# Substitutions in a minibinder against bacterial gluconokinase

The target is a bacterial gluconokinase, the enzyme that phosphorylates gluconate. The site comprises its helical residues E25, D154, N155, V157, A158, L161 and T162, together with A163 and K164 in a loop.

Target sequence: MGSRLVLMGVTGSGKTTLGQALQREAGWAFVDADDLHPEANRRKMAAGEPLTDADRIPWLHAVARQLAQWRGDGVTGSIACSALKRSYRDLLRREGGPFGLVYLHATPALSQSRVAHRQDHFMPASLVESQFAALEEPTADEHALVLEADAPLDNSVAAILTAKWRVDG

Starting binder, 65 residues: QLVLTAEEQEALLEAIRAAIRRILRLIERSEKKGPGGAEEVRIYRRILRALYRLFRKVDDAEIIQ

Co-folded model of the target and the binder:
């Protein structure tokens, strides 16, 4: 029996770093959902253009297919996916099956600081603002494990690896 | 596989959580030493990974009524 997790949060919250740490420490599969975007979305993001909900639909289906494939194969793994809206998380559960939800809670100041530290010539701070504007934090019925984005990485890994995951089903 | 009573499973999981918390504190202290603590950190991380594996085995154990 394997577990599937979605690591959600805004840009700069540390989703990819955490997923890679789970892979190193426990051998879990890891996918960064940003790698699953169709080429048209990648061009928009590189140009600093915001994605519409219509742009996101095929991307969310690709993420759901990855979750469903892991479920069918009995694979334990995590996907780093912003998954900022409740409707996106609902789509992932409907089509990808049950998963544990980890919410990396970051303040706008922390997220902005981490993005600005990169000296990014084409990653504008306006993307951070748009993600916080879109963010719908998990509600209690989603049973998210909430971790602080500025917590020590080892503590976040331990919390995940010793958690009891509640998935509706 | 491992077979436990419910009380044994609960006690073991709690003991393993406590050991994990202690190892994390030791890693933090050794990291503050800089290069002089690097070997300690390697040893503690090996123990930490073993504790994660042990946690999974106990959590997956068959429970006798």
């Amino acid at each position: 029996m394997g577990s599937r997790l979605v690591l959600m949060g805004v840009t700069g919250s540390g989703k990819t770093t955490l997923g890679q740490a789970l892979q190193r420490e426990a051998g879990w599969a890891f996918v960064d959902a940003d790698d699953l975007h169709p080429e048209a979305n990648r061009r928009k993001m590189a140009a600093g253009e915001p994605l519409t909900d219509a742009d996101r639909i095929p991307w969310l289906h690709a993420v759901a297919r990855q979750l469903a494939q892991w479920r069918g194969d009995g694979v334990t793994g995590s996907i780093a996916c912003s998954a900022l809206k409740r409707s996106y998380r609902d789509l992932l559960r409907r089509e990808g099956g049950p998963f544990g939800l980890v919410y990396l809670h970051a303040t706008p100041a922390l997220s902005q600081s981490r993005v600005a530290h990169r000296q990014d010539h084409f990653m504008p701070a306006s993307l951070v603002e748009s993600q916080f504007a879109a963010l719908e934090e998990p509600t209690a019925d989603e049973h998210a494990l909430v971790l602080e984005a500025d917590a020590p990485l080892d503590n976040s890994v331990a919390a995940i690896l010793t958690a009891k995951w509640r998935v509706d089903g | 596989q491992l077979v436990l009573t419910a009380e044994e499973q609960e006690a073991l999981l709690e003991a393993i959580r406590a050991a994990i918390r202690r190892i994390l504190r030791l890693i933090e202290r050794s990291e503050k030493k800089g290069p002089g603590g690097a070997e300690e950190v390697r040893i503690y991380r090996r123990i930490l990974r073993a504790l994660y594996r042990l946690f999974r085995k106990v959590d997956d154990a068959e429970i006798i009524q």

All structures and binding outcomes here come from computational prediction, not from measurement. Each mutant is made from, and compared with, the running best, which is initially the starting binder.

## R to L at position 17

R17, in the binder's first helix, hydrogen-bonds to the backbone of target T162. The substitution is predicted to be neutral and is not kept. Leucine packs against T162 instead, and binder D59 gains a salt bridge to target K164, which may offset the lost bond.

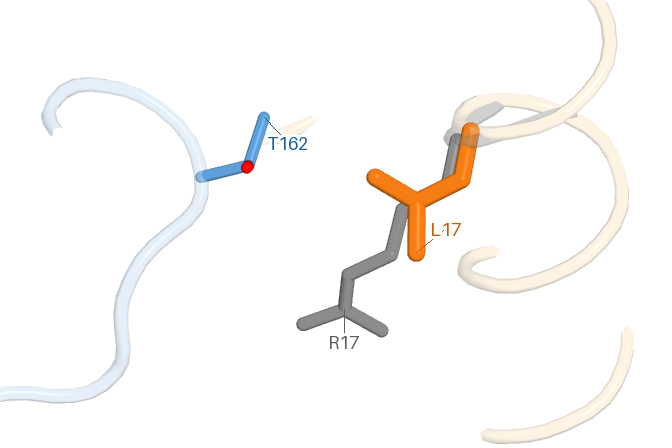
R to L at position 17 beside target T162, with the old side chain gray, the new one orange and target residues blue. These views use one predicted model apiece and draw its polar contacts as dashes; the text counts only contacts that most of the models share.

## L to Y at position 24 and R to K at position 49

L24, in the first helix, packs against target D154, while R49, in the second, rests on target E25 and forms a salt bridge with it. Predicted binding is much weaker, and the mutant has no reliable placement on the target. Tyrosine's bulk or lysine's shorter reach could be responsible.

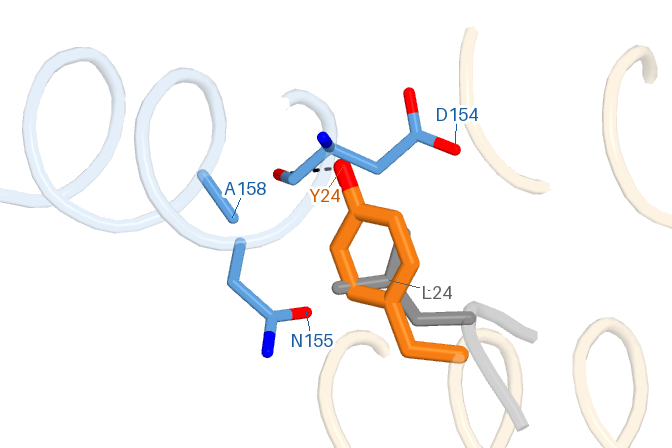
L to Y at position 24, with target D154, N155 and A158.

## L to E at position 13

L13, in the first helix, makes no lasting contact with the target. The modelled interface improves, and this mutant becomes the running best. E13 lies against target K164 and forms a salt bridge with it, so charge complementarity is the likely reason. Binder D59 also pairs with K164, and R17 gains packing against target T162.

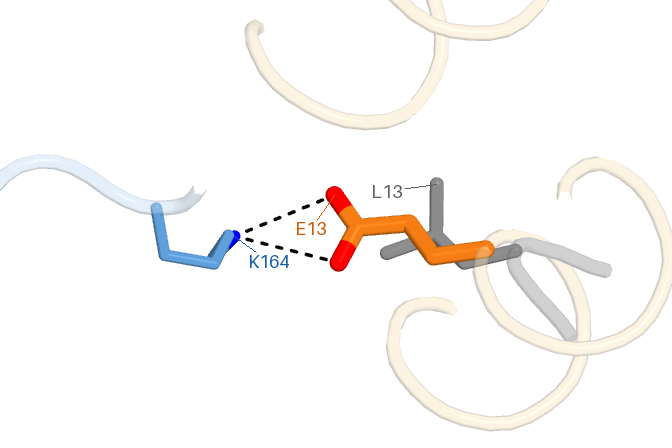
L to E at position 13, with target K164.

## Y to K at position 52

Y52, in the second helix, covers target V157, A158 and L161. The mutant is a far poorer predicted binder, with no dependable pose. A flexible, charged lysine probably cannot replace an aromatic ring on this nonpolar patch.

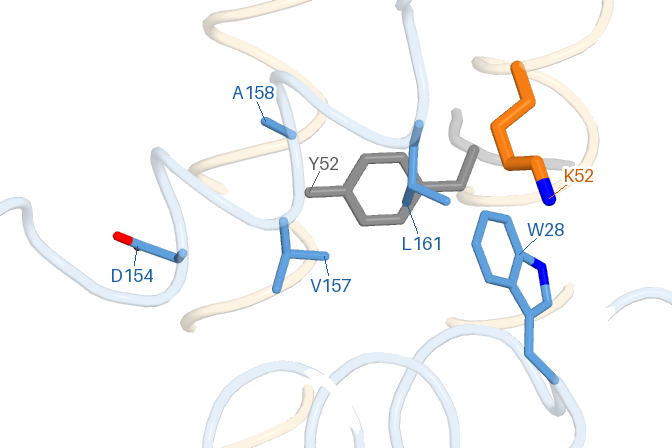
Y to K at position 52, with target W28, D154, V157, A158 and L161.

## R to G at position 45 and F to Q at position 55

In the second helix, R45 forms a salt bridge with target D154 and F55 packs against target T162. The pair is predicted to be strongly deleterious, leaving the binding mode uncertain. A charge and an aromatic ring are removed together, and glycine may loosen the helix, so the cause cannot be isolated.

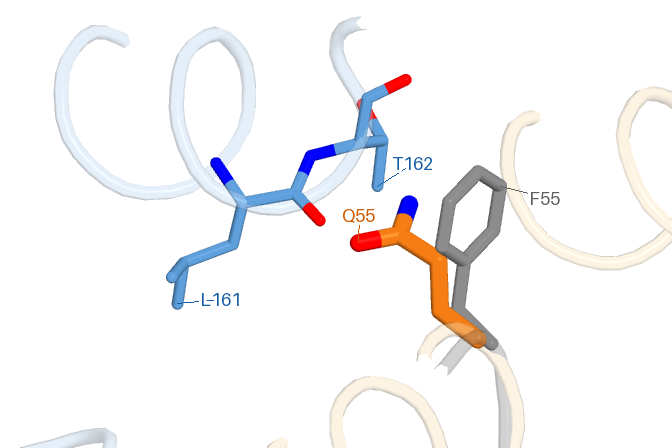
F to Q at position 55, overlaid on the earlier design's pose, with target L161 and T162.

## R to K at position 17 and R to M at position 49

R17 packs against target T162 and hydrogen-bonds to its backbone, while R49 pairs with target E25. Predicted binding is weaker. K17 and M49 still touch those residues, but both the hydrogen bond and the salt bridge are gone, and either loss could contribute.

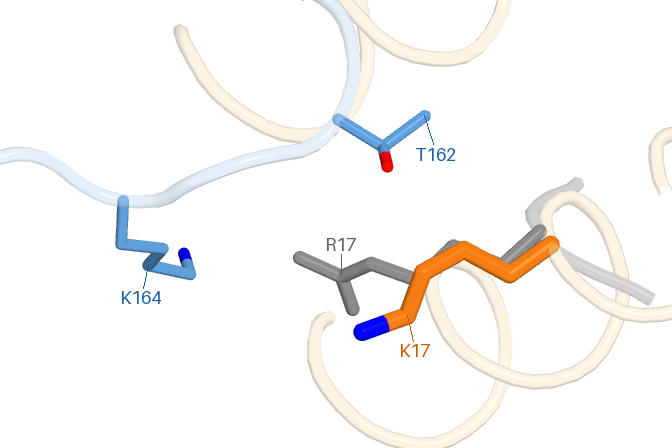
R to K at position 17, with target T162 and K164.

## A to E at position 38

A38, in the second helix, has no steady contact with the target. Predicted binding is essentially unchanged, and alanine stays. Glutamate also makes no contact, so its charge presumably has little to act on.

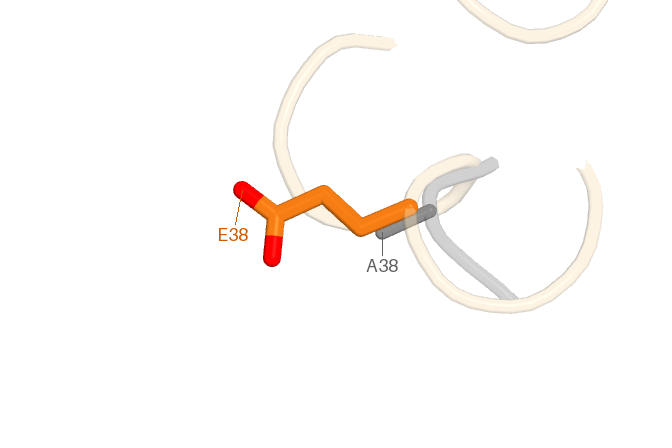
A to E at position 38, with no target residue close enough to draw.

## Q to W at position 9 and L to H at position 24

Q9, in the first helix, only grazes target K164, and L24 packs against target D154. The modelled interface deteriorates sharply. W9 now rests on K164, H24 still meets D154, and R17 gains a hydrogen bond to target T162. These contacts do not explain the decline or show which substitution causes it.

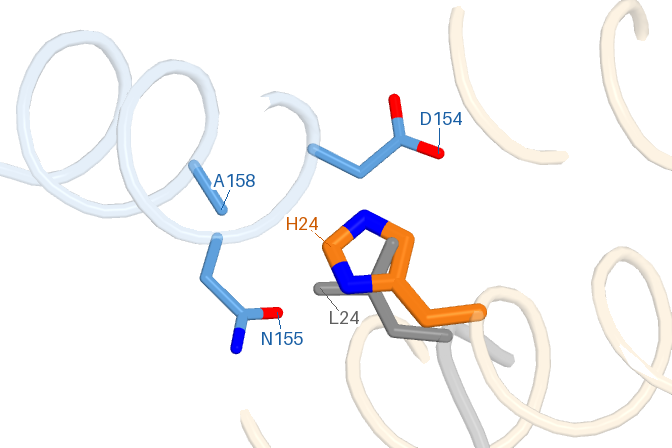
L to H at position 24, with target D154, N155 and A158.

## V to I at position 3

V3 lies in a loop at the binder's N terminus and does not engage the target. The mutant is a comparable predicted binder and is not adopted. Isoleucine's extra carbon likewise finds no partner.

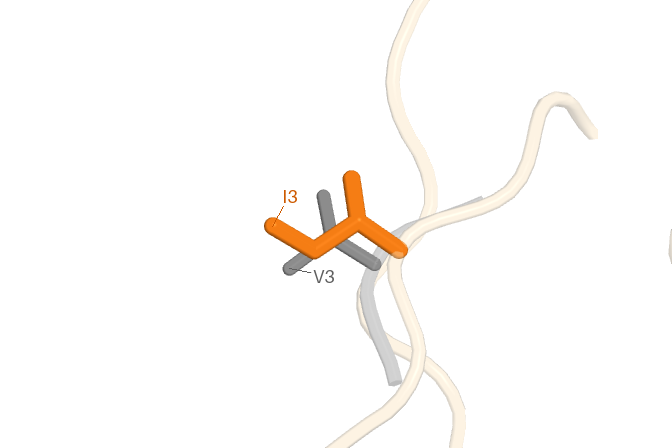
V to I at position 3, with no target residue in range.

## F to H at position 55

F55 rests its ring on target T162. This substitution is predicted to be deleterious. Histidine retains the contact and adds a hydrogen bond to the backbone of target L161, but the salt bridge from binder D59 to target K164 is lost. The new bond apparently does not compensate for that loss and for a smaller, more polar ring.

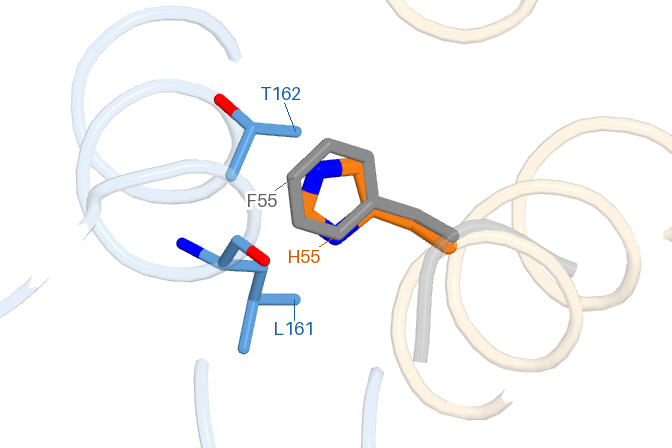
F to H at position 55, with target L161 and T162.

## L to A at position 24

L24 lies against target D154. With this substitution alone, predicted binding is much weaker. Alanine only brushes target D154 and N155, suggesting that leucine supplies a nonpolar shape that fits this stretch of helix.

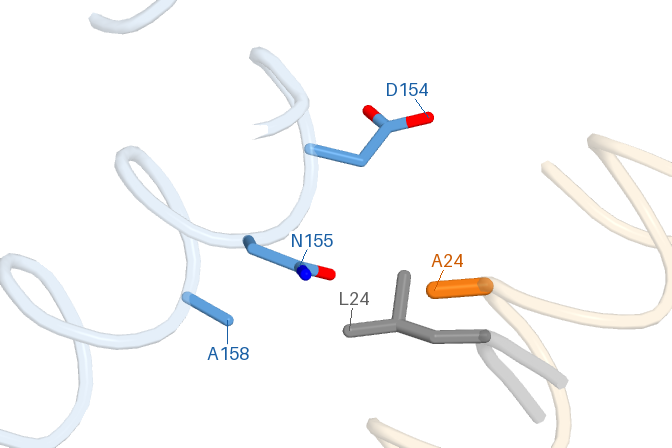
L to A at position 24, with target D154, N155 and A158.

## K to A at position 57

K57, in the second helix, has no persistent partner on the target. The modelled interface holds steady, and the substitution is not kept. Alanine makes no contact either, so this charge appears dispensable.

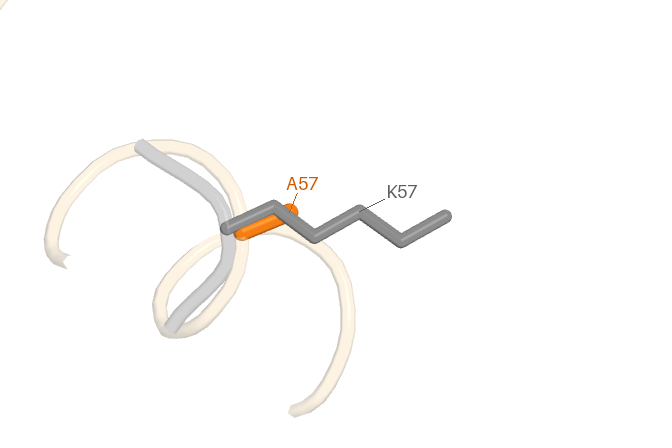
K to A at position 57, with no target residue near enough to show.

## E to R at position 31

E31, in the first helix, sits near the like-charged target D154 in the starting binder but makes no steady contact in the running best. The charge reversal is predicted to be neutral and is not retained. R31 does form a salt bridge with D154, which may add little because binder R45 already pairs with that carboxylate.

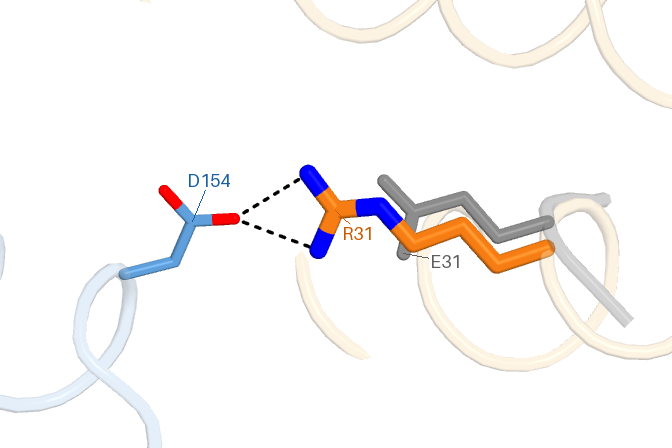
E to R at position 31, with target D154.

## R to F at position 49

R49 forms a salt bridge with target E25. The mutant is a much poorer predicted binder. Phenylalanine packs against E25 but cannot balance its charge, so, as with methionine, contact alone seems insufficient.

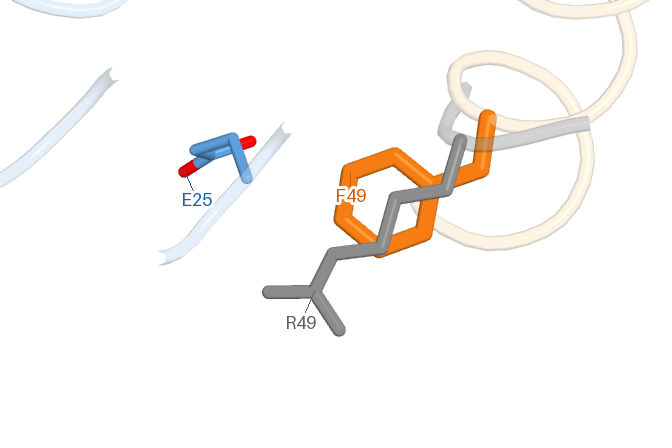
R to F at position 49, with target E25.

## E to W at position 13

E13 both packs against target K164 and pairs with its charge. The modelled interface deteriorates. Tryptophan keeps the packing, but the salt bridges from binder positions 13 and 59 disappear, supporting the inference that K164 favors acidic partners.

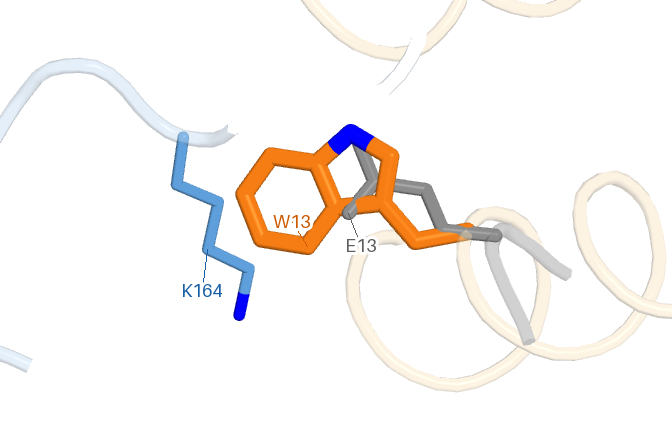
E to W at position 13, with target K164.

## R to H at position 17 and F to L at position 55

R17 and F55 both pack against target T162, and R17 also hydrogen-bonds to its backbone. Predicted binding is far weaker. H17 and L55 still touch T162, but without the hydrogen bond. Since leucine at position 17 loses that bond harmlessly in the starting binder, the missing ring at 55 or a poor histidine fit may also matter.

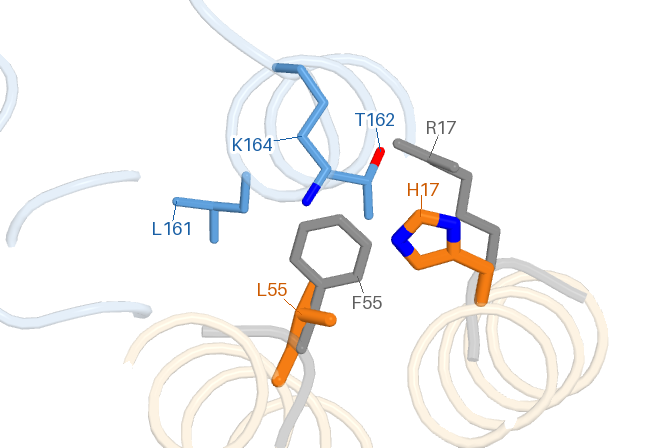
R to H at position 17 and F to L at position 55, with target L161, T162 and K164.

## E to Q at position 31

E31 remains without a steady target contact. The substitution is predicted to be beneficial, and the mutant becomes the running best. Q31 makes only glancing contact with target D154. Relief of charge repulsion is plausible, but arginine also removes the negative charge and brings no gain, so the contacts do not fully explain the result.

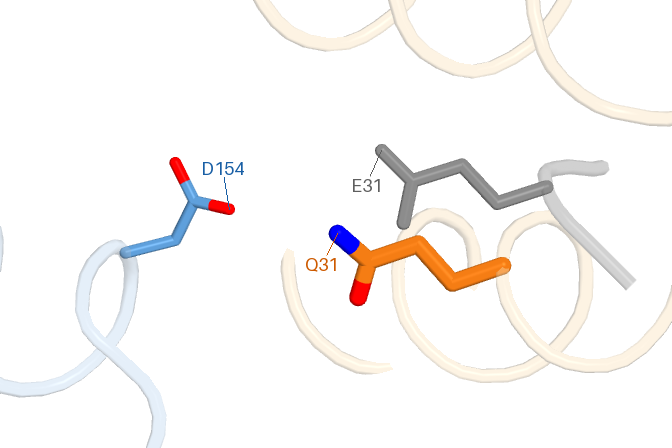
E to Q at position 31, with target D154.

## I to V at position 20 and R to A at position 46

I20, in the first helix, lightly touches target A158 and T162, while R46, in the second, has no steady contact. Predicted binding is stronger, and both substitutions enter the running best. V20 keeps the light contacts, A46 makes none, and binder Y52 extends its packing to target T162. The helices may settle more snugly on the target, but neither substitution can be credited alone.

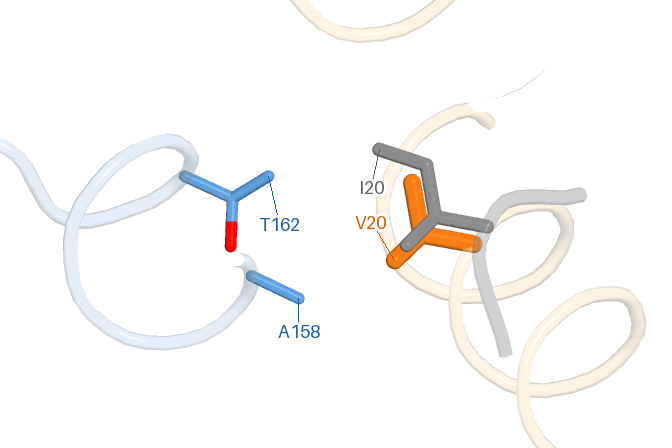
I to V at position 20, with target A158 and T162.

## R to E at position 22 and L to A at position 24

R22, in the first helix, does not engage the target, whereas L24 now packs against target D154, N155 and A158. The modelled interface deteriorates greatly. E22 makes no contact, and A24 retains only N155. Binder V20 packs onto target A158 and T162, and binder I27 onto D154, but Y52 loses target V157, A158 and T162. Given the earlier alanine mutant, losing L24 is the likely main cause.

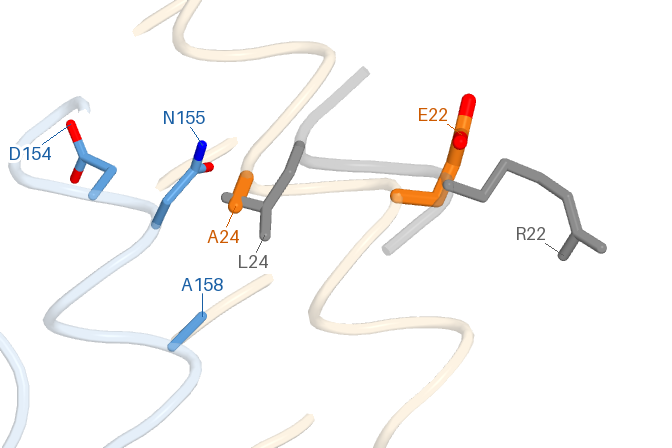
R to E at position 22 and L to A at position 24, with target D154, N155 and A158.

## The final design and what the target favors

The best design carries L to E at position 13, I to V at position 20, E to Q at position 31 and R to A at position 46. It is a far better predicted binder than the start, and its interface is modelled with confidence.

Final binder: QLVLTAEEQEALEEAIRAAVRRILRLIERSQKKGPGGAEEVRIYRAILRALYRLFRKVDDAEIIQ

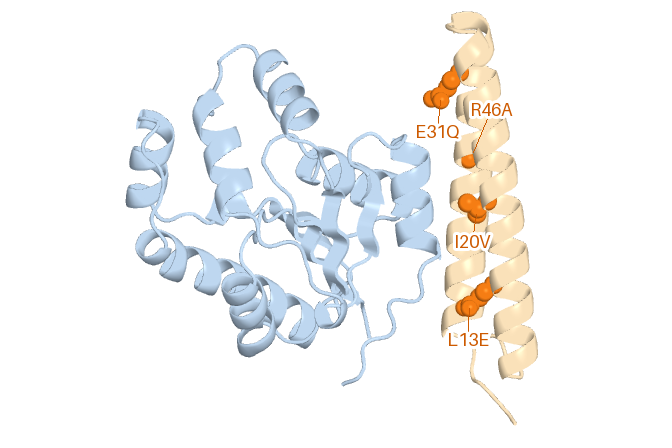
The final complex, with the target pale blue, the binder pale orange and side chains that differ from the start as orange spheres.

The predictions favor a hydrophobic center flanked by complementary charges. Leucine at binder position 24 fits against target D154, N155 and A158. Tyrosine at 52 covers target V157, A158, L161 and T162, and phenylalanine at 55 rests on T162. Around them, binder R49 pairs with target E25, R45 with target D154, and E13 and D59 with target K164. Binder R17 hydrogen-bonds to the T162 backbone, although leucine is tolerated there in the starting binder. Uncharged glutamine is preferred at 31, and V20 and A46 are favored as a pair.

The predictions argue against shrinking L24, placing lysine at 52 or histidine at 55, and exchanging the salt bridges at 13 and 49 for hydrophobic packing. The substitutions tried at the noncontacting positions 3, 38 and 57 make little difference, and an added polar contact, as at 31 or 55, does not by itself ensure stronger predicted binding.